# Shaping a minibinder for a LuxR-related regulator

The starting design is an 81-residue minibinder that sits against its target mainly through its strands. The target is a LuxR C-terminal-related transcriptional regulator from Gemmatimonas sp., or possibly one domain of it.

Target sequence: MPYVFHDTSAMSRVTGNFMNPRDELSEILHRFRGLLRRSSSRRAIVHLLLEGCTRKQIALRLSRSQHTIDAHLKIIYREVGIGDRARLMLLATKLRDSGEL

Starting design: QIYFPDKELFEKMKKYLEENNVSDALIDKLKEEGLYNVMLLDFDEKDDYAILFVYDEKEKEVYEVKITKKGDDADVEIKEA

Backbone model:
């Protein structure tokens, strides 16, 4: 098999955001924008999260499996460097309020 | 290449690929679609098929990879998730 196992644990840990400098927040928002720009599915998921939809409701509304929704959320959490839904909602609200959703 | 974020997911996928002899079909389809380096996010095994969710860091895109076993052959379908 030409594919090999790679331990990715060292890739994962960009700093958590703990209400710290604007430069950290600005970098996090930049990465989040990039992920949303690349995928209309991720944009749709984030819009529905802001409307208060559960993951199951989002899957139904978008005609996708819950596994699909979870995969996109997993990538958002990983690449943006956030660990929870509350932080995701705050970042998404900032983007919506600035007209960038 | 397929990156594995943890060993449990890797072992689950490896066992499936070996038991069903579908590794070549999967790899060939990934290469055909230009997905040379992906990270496995999830592996969902059903009765007659399996779904992999993989992430291409270069394109920032998640793909759904459906493997359907048909006797000694396998169909692999890939689409953006």
């Amino acid at each position: 098999m030409p594919y090999v196992f790679h331990d990715t644990s060292a890739m994962s840990r960009v700093t958590g955001n703990f209400m710290n400098p604007r430069d950290e927040l600005s970098e996090i928002l930049h990465r989040f924008r990039g992920l949303l720009r690349r995928s209309s599915s991720r944009r749709a998921i984030v819009h529905l999260l802001l409307e208060g939809c559960t993951r199951k409701q989002i899957a139904l509304r978008l005609s996708r499996s819950q596994h699909t929704i979870d995969a996109h959320l997993k990538i958002i959490y990983r690449e943006v460097g956030i660990g929870d839904r509350a932080r995701l909602m705050l970042l998404a609200t900032k983007l919506r309020d600035s007209g960038e959703l | 290449q397929i990156y594995f974020p943890d060993k449990e997911l890797f072992e689950k996928m490896k066992k499936y690929l070996e038991e069903n002899n579908v590794s070549d079909a999967l790899i060939d389809k990934l290469k055909e679609e230009g997905l040379y380096n992906v990270m496995l996010l999830d592996f969902d095994e059903k009765d007659d098929y399996a779904i992999l969710f993989v992430y291409d860091e270069k394109e920032k895109e998640v793909y759904e990879v459906k493997i359907t076993k048909k006797g000694d052959d396998a169909d692999v379908e890939i689409k953006e998730a």

The binder's first strand and two helices meet the target's N-terminal segment, from P2 to T8. Strands 2 to 4 lie against the target's helical residues from H67 to E79, while binder E59, K60 and E61 reach a patch around target R38 and R42.

All structures and outcomes here come from prediction, not measurement. Each trial mutates the reference, meaning the best design so far, and its mutations are kept only if it becomes the new reference.

## Trial 1

What follows from combining F to Y at position 10, L to V at 41, D to T at 42 and D to H at 44?

Prediction: The modelled interface deteriorates sharply. In the reference, binder F10 touches target F5, L41 rests against target A71, K74 and I75, and both aspartates hydrogen-bond to target H67. The variant cannot be placed reliably, and no single mutation can be blamed.

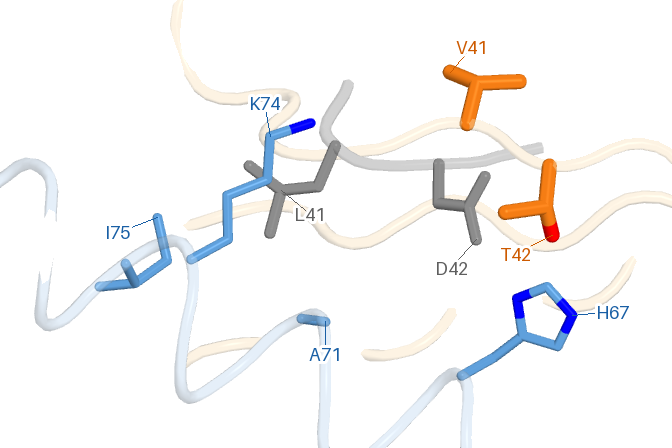
L to V at 41 and D to T at 42, overlaid on the reference pose near target H67, A71, K74 and I75, with old side chains gray, new ones orange and target residues blue. Throughout, dashed lines are the polar contacts of just the one model drawn; the text counts only contacts that most of the models share.

## Trial 2

How does strand 4 respond to E to M at position 61 and V to T at 62?

Prediction: The variant scores below the reference. Its placement is uncertain, but methionine cannot keep binder E61's salt bridge to target R42, and threonine brings a hydroxyl where valine lies against target H72. Either could be costly.

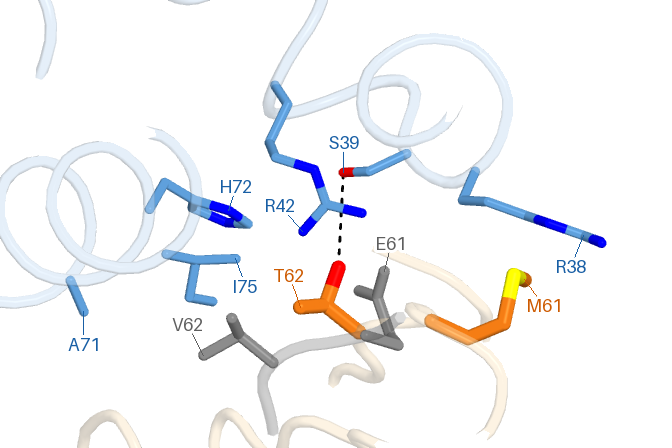
E to M at 61 and V to T at 62, with target R38, R42, H72 and I75.

## Trial 3

What is the effect of Q to S at position 1 with I to L at 27?

Prediction: The pair is predicted to be tolerated, and the reference stays. Binder residue 1 trades packing against target H6 for glancing contact with P2 and V4, while residue 27, in helix 2, keeps target P2 but loses Y3. New packing, of binder Y3 against target V4 and binder F4 against target Y3, may compensate.

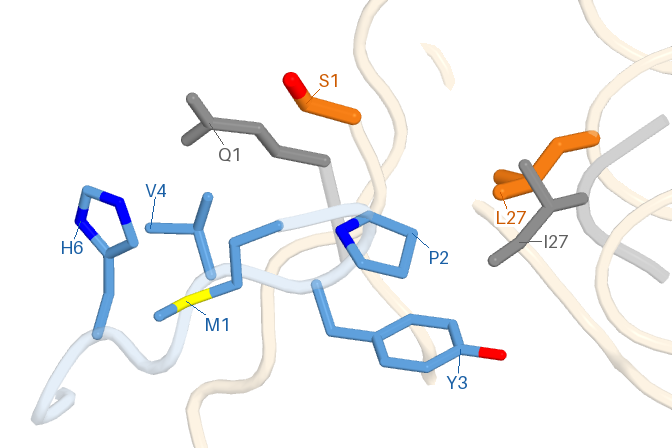
Q to S at 1 and I to L at 27, with target P2, Y3, V4 and H6.

## Trial 4

What does M to F at position 13, in helix 1, do?

Prediction: Predicted affinity falls. Binder M13 has no consistent target contact and the variant has no dependable pose, so contacts do not explain the result.

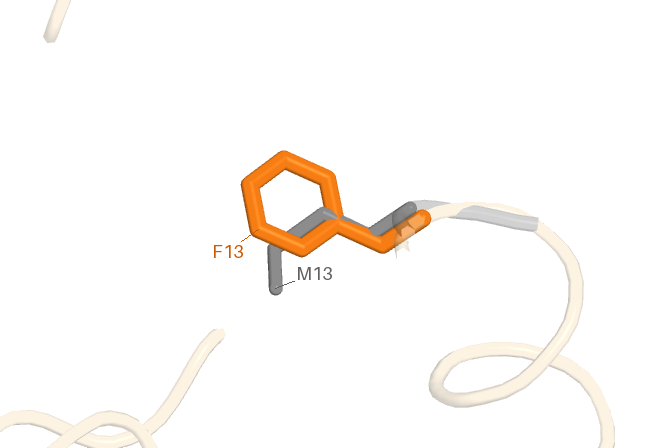
M to F at 13, overlaid on the reference pose, with no target residue near enough to draw.

## Trial 5

How do D to S at position 6 and E to D at 64 fare?

Prediction: Together they score far below the reference. Neither binder residue, one in a loop and one in strand 4, steadily touches the target beforehand. With the variant's placement unresolved, the cause remains unclear.

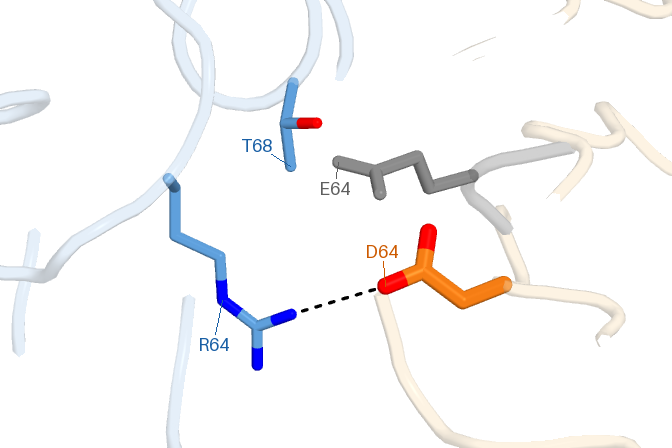
E to D at 64, with target R64 and T68.

## Trial 6

What happens with Y to M at position 55?

Prediction: This mutation is predicted to be severely damaging. Binder Y55, on strand 3, lies against target I75 and E79, and no trustworthy pose emerges without it. A flexible methionine probably cannot supply the ring's broad, rigid surface.

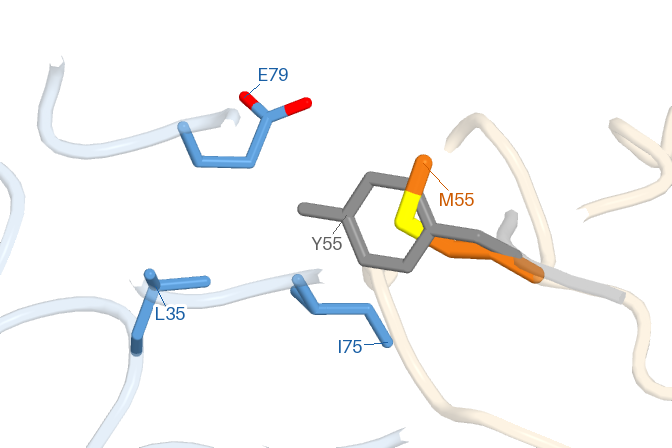
Y to M at 55, with target L35, I75 and E79.

## Trial 7

What comes of L to A at position 17, D to T at 42, Y to F at 55 and K to N at 60?

Prediction: Predicted affinity falls steeply. Binder L17, in helix 1, has no stable target contact, but D42 bonds to target H67, Y55 meets target I75 and E79, and K60 lies along target L35 and R38. The variant cannot be positioned reliably, and this combination does not reveal whether the tyrosine's hydroxyl matters.

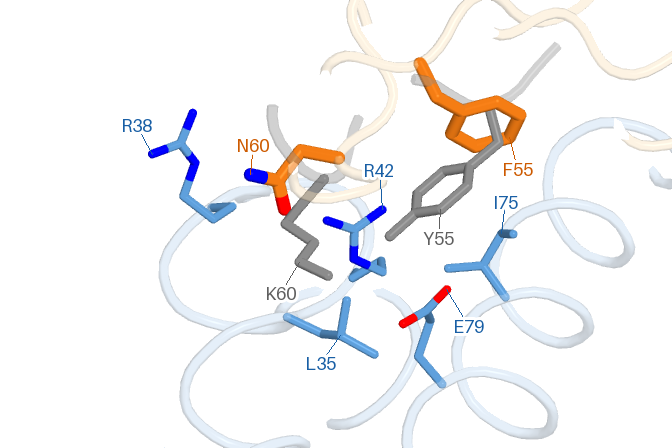
K to N at 60 and Y to F at 55, overlaid on the reference pose near target L35, R38, I75 and E79.

## Trial 8

How does helix 2 take L to S at position 30?

Prediction: The modelled interface deteriorates greatly. Binder L30 only grazes target Y3, which seems too little to explain a variant with no settled pose. A small polar serine may instead weaken the binder's own hydrophobic packing.

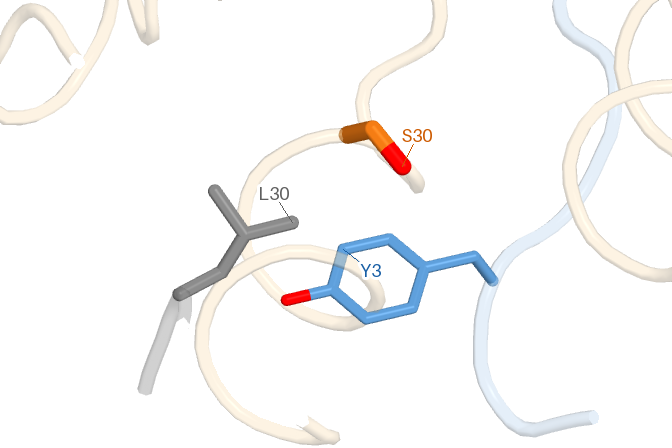
L to S at 30, overlaid on the reference pose beside target Y3.

## Trial 9

Where do I to V at position 2 and V to T at 62 lead?

Prediction: The design scores far below the reference. Beforehand, binder I2 brushes target V4 and F5, and V62 rests on target H72; the new contacts are uncertain. Trial 2 also has threonine at 62, which casts suspicion on it without isolating it.

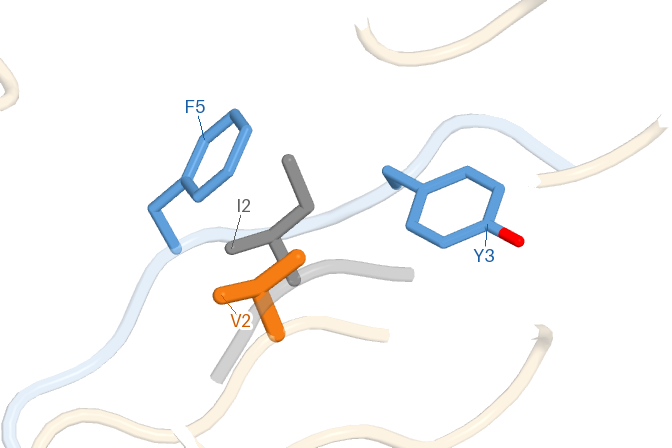
I to V at 2, with target Y3 and F5.

## Trial 10

What about S to N at position 23 with V to R at 62?

Prediction: The pair is predicted to be highly damaging. Binder S23, in helix 2, hardly reaches target M1, whereas V62 sits against target H72. A long, charged arginine may fit poorly there, though the second mutation and the lack of a credible pose leave this open.

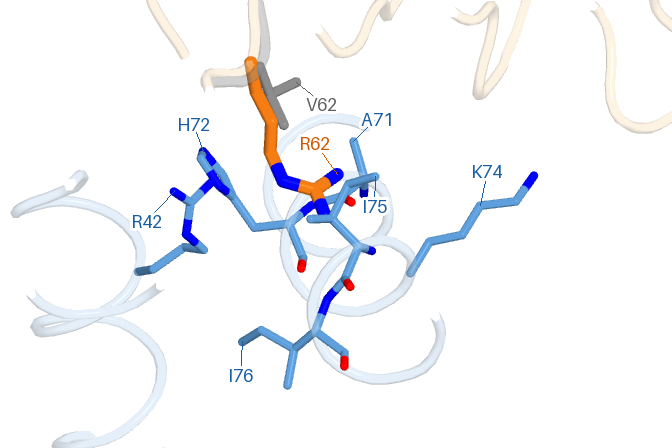
V to R at 62, overlaid on the reference pose near target R42, A71, H72 and I75.

## Trial 11

What results from D to M at position 6 and F to M at 10?

Prediction: Predicted affinity falls. Binder position 6 has no lasting contact either way, while position 10 loses target F5. The binder shifts, and its D44 no longer hydrogen-bonds to target H67. The aromatic ring may help hold the pose.

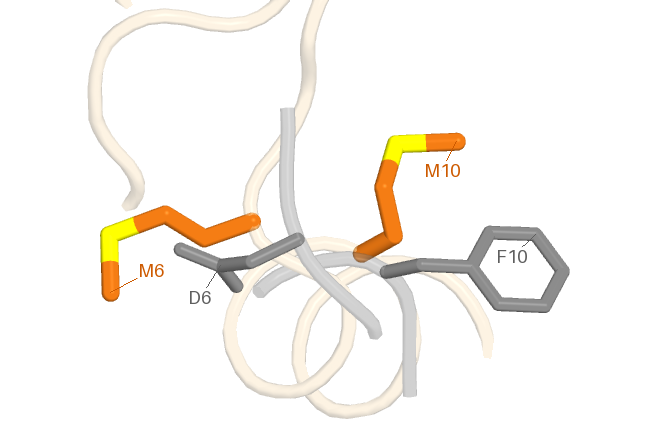
D to M at 6 and F to M at 10, with the old binder overlaid on the new pose and no target residue near enough to draw.

## Trial 12

How do F to L at position 4, K to M at 7, F to Y at 10 and D to H at 42 act together?

Prediction: The modelled interface deteriorates. Binder residues 4 and 10 leave target F5, with L4 skimming target K74 and Y10 meeting target P2, while M7 makes no steady contact. In the shifted pose, binder M13 finds target V4, and binder I27 and L30 take over F5. Binder H42 still bonds to target H67, but D44 lets go of it, a loss the new packing may not repay.

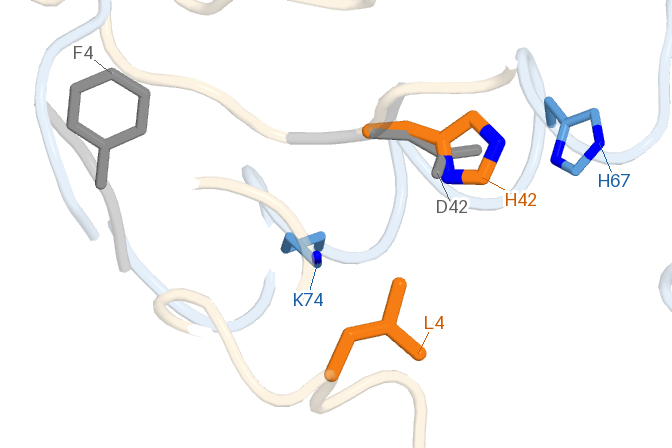
F to L at 4 and D to H at 42 near target H67 and K74, with the old binder overlaid on the new pose.

## Trial 13

What does E to D at position 57 bring?

Prediction: The variant scores about level with the reference and is not kept. This binder loop residue is shorter but still acidic and still near target E79, so any repulsion presumably persists.

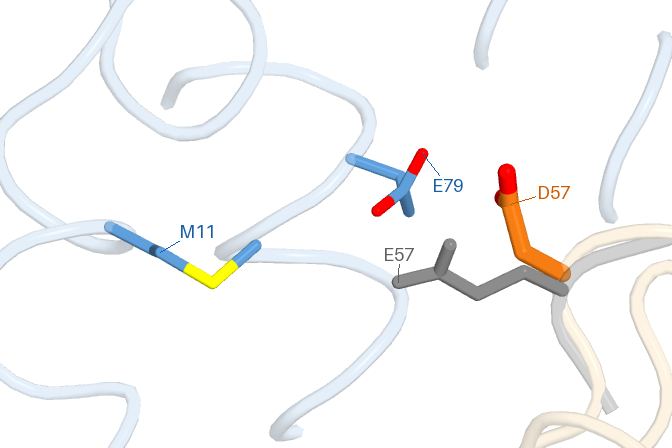
E to D at 57, with target M11 and E79.

## Trial 14

What follows from M to E at position 39 and A to S at 81?

Prediction: Predicted affinity rises sharply, and this becomes the reference. On strand 2, binder E39 replaces simple packing against target R78 with a salt bridge. At the C-terminus, S81 keeps a backbone bond to target S41 and both hydrogen-bonds to and packs against target H72. Binder E64 also gains a hydrogen bond to target T68. Pairing an acid with the arginine plausibly helps, but the two mutations' shares cannot be separated.

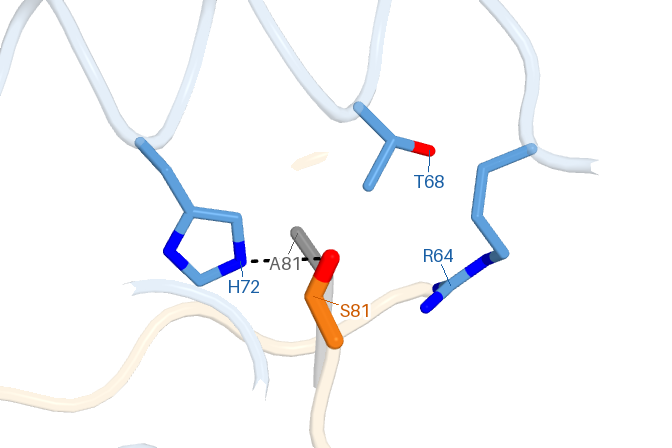
A to S at 81, with target R64, T68 and H72.

## Trial 15

How do P to T at position 5, I to L at 27, F to H at 53 and V to I at 62 fare?

Prediction: The modelled interface improves, and all four enter the reference. Binder H53 preserves the ring's packing against target H67, T68 and A71 and adds a hydrogen bond to T68, which phenylalanine's side chain cannot make. The larger I62 covers target A71 and I75 as well as H72.

Binder T5 settles against target H6 and T8, where proline only skims H6. L27 reaches target P2, whereas I27 has no steady contact in the outgoing reference. Binder I2 gains backbone hydrogen bonds with target P2 and V4, suggesting strand pairing. Together these gains apparently outweigh the loss of the hydrogen bonds that binder E64 and S81 acquire in trial 14.

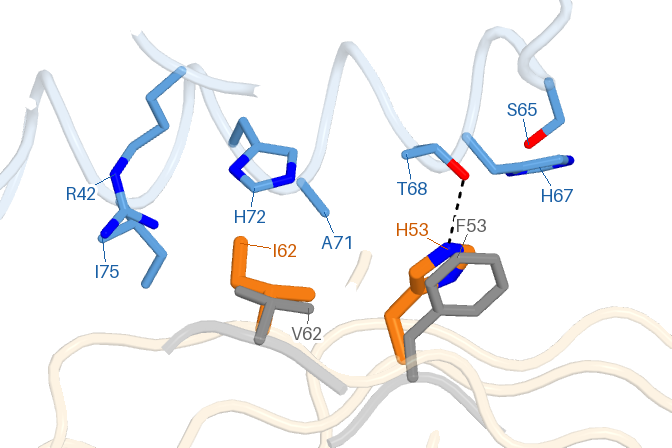
F to H at 53 and V to I at 62, with target H67, T68, A71, H72 and I75.

## Trial 16

What is the effect of Q to L at position 1?

Prediction: The variant scores below the reference. Binder Q1 lightly touches target M1, P2 and V4. Leucine packs against V4, but binder T5 loses target H6, so a closer contact at one end of the strand may unsettle the other.

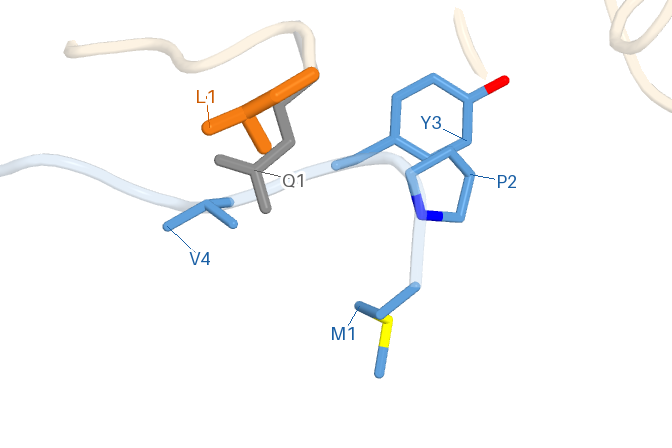
Q to L at 1, with target M1, P2, Y3 and V4.

## Trial 17

What comes of Q to R at position 1, F to M at 4, E to D at 59 and I to A at 62?

Prediction: The set is predicted to be very damaging. Besides altering the lightly engaged Q1, it removes binder F4's ring from target Y3, V4 and F5, shortens the acid paired with target R38, and trims the side chain covering target A71, H72 and I75. No reliable pose remains to show which matters most.

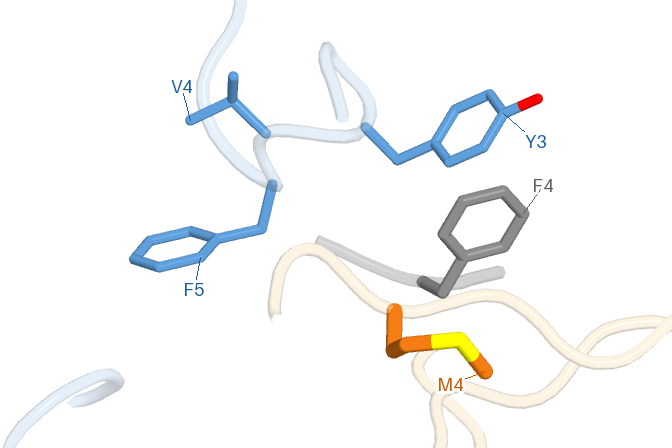
F to M at 4, with target Y3, V4 and F5.

## Trial 18

How does strand 5 respond to K to R at position 79?

Prediction: The variant scores above the reference and replaces it. Binder K79 has no regular target contact, and R79 lies near target R64. Neighbouring positive charges would ordinarily repel, so the contacts do not account for the gain.

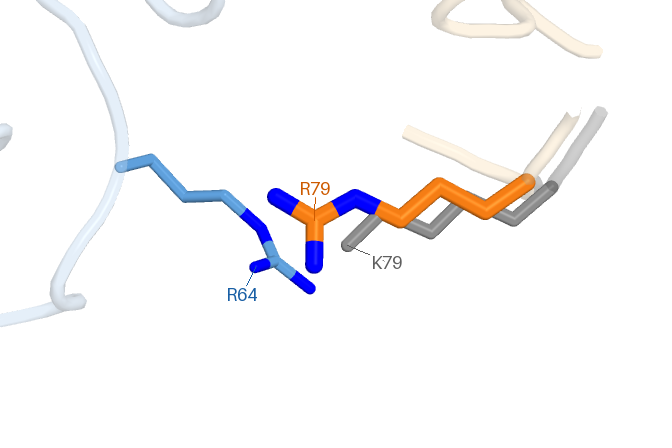
K to R at 79, with target R64.

## Trial 19

What happens with S to I at position 81?

Prediction: Predicted affinity falls a long way. Binder I81 keeps the backbone bond to target H72 and leans on target T68, but loses the bond to target S41. Binder D42 stops packing against target H67, and D44 loses both its packing and its hydrogen bond there. The bulkier side chain may push the binder out of position.

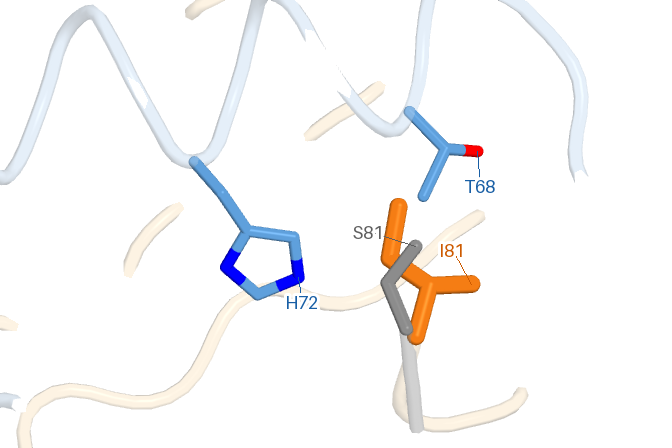
S to I at 81, with target T68 and H72.

## The final design

The best design carries the mutations of trials 14, 15 and 18. It scores far above the start, and its interface is confidently predicted.

Final sequence: QIYFTDKELFEKMKKYLEENNVSDALLDKLKEEGLYNVELLDFDEKDDYAILHVYDEKEKEIYEVKITKKGDDADVEIRES

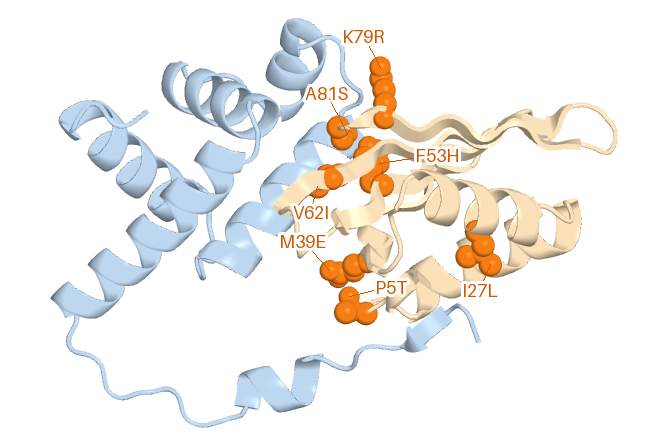
The whole final complex, with the target pale blue, the binder pale orange and side chains that differ from the start as orange spheres.

## What this target wants

Along target H67 to E79, the predictions favor a hydrophobic centre with polar partners around it. Binder L41, Y55 and I62 gather on target I75, the acid E39 pairs with target R78, H53 bonds to target T68, and D42 and D44 hold target H67. Of these binder residues, only Y55 is tested alone.

At the target's N-terminus, they favor backbone pairing through binder I2 and F4, with aromatic packing from F4 and F10. Elsewhere, the favored design has an acid at 59 for target R38, a lysine at 60 reaching target L35, R38 and E79, a small residue at 81 and, for unclear reasons, arginine at 79.

The predictions argue against methionine at binder position 55, bulk at 81 and leucine at 1. Polar, charged or very small residues at 62 are suspect, though seen only alongside other mutations. Phenylalanine at 13 and serine at 30 are also disfavored, even though the residues they replace have little or no target contact in the starting design.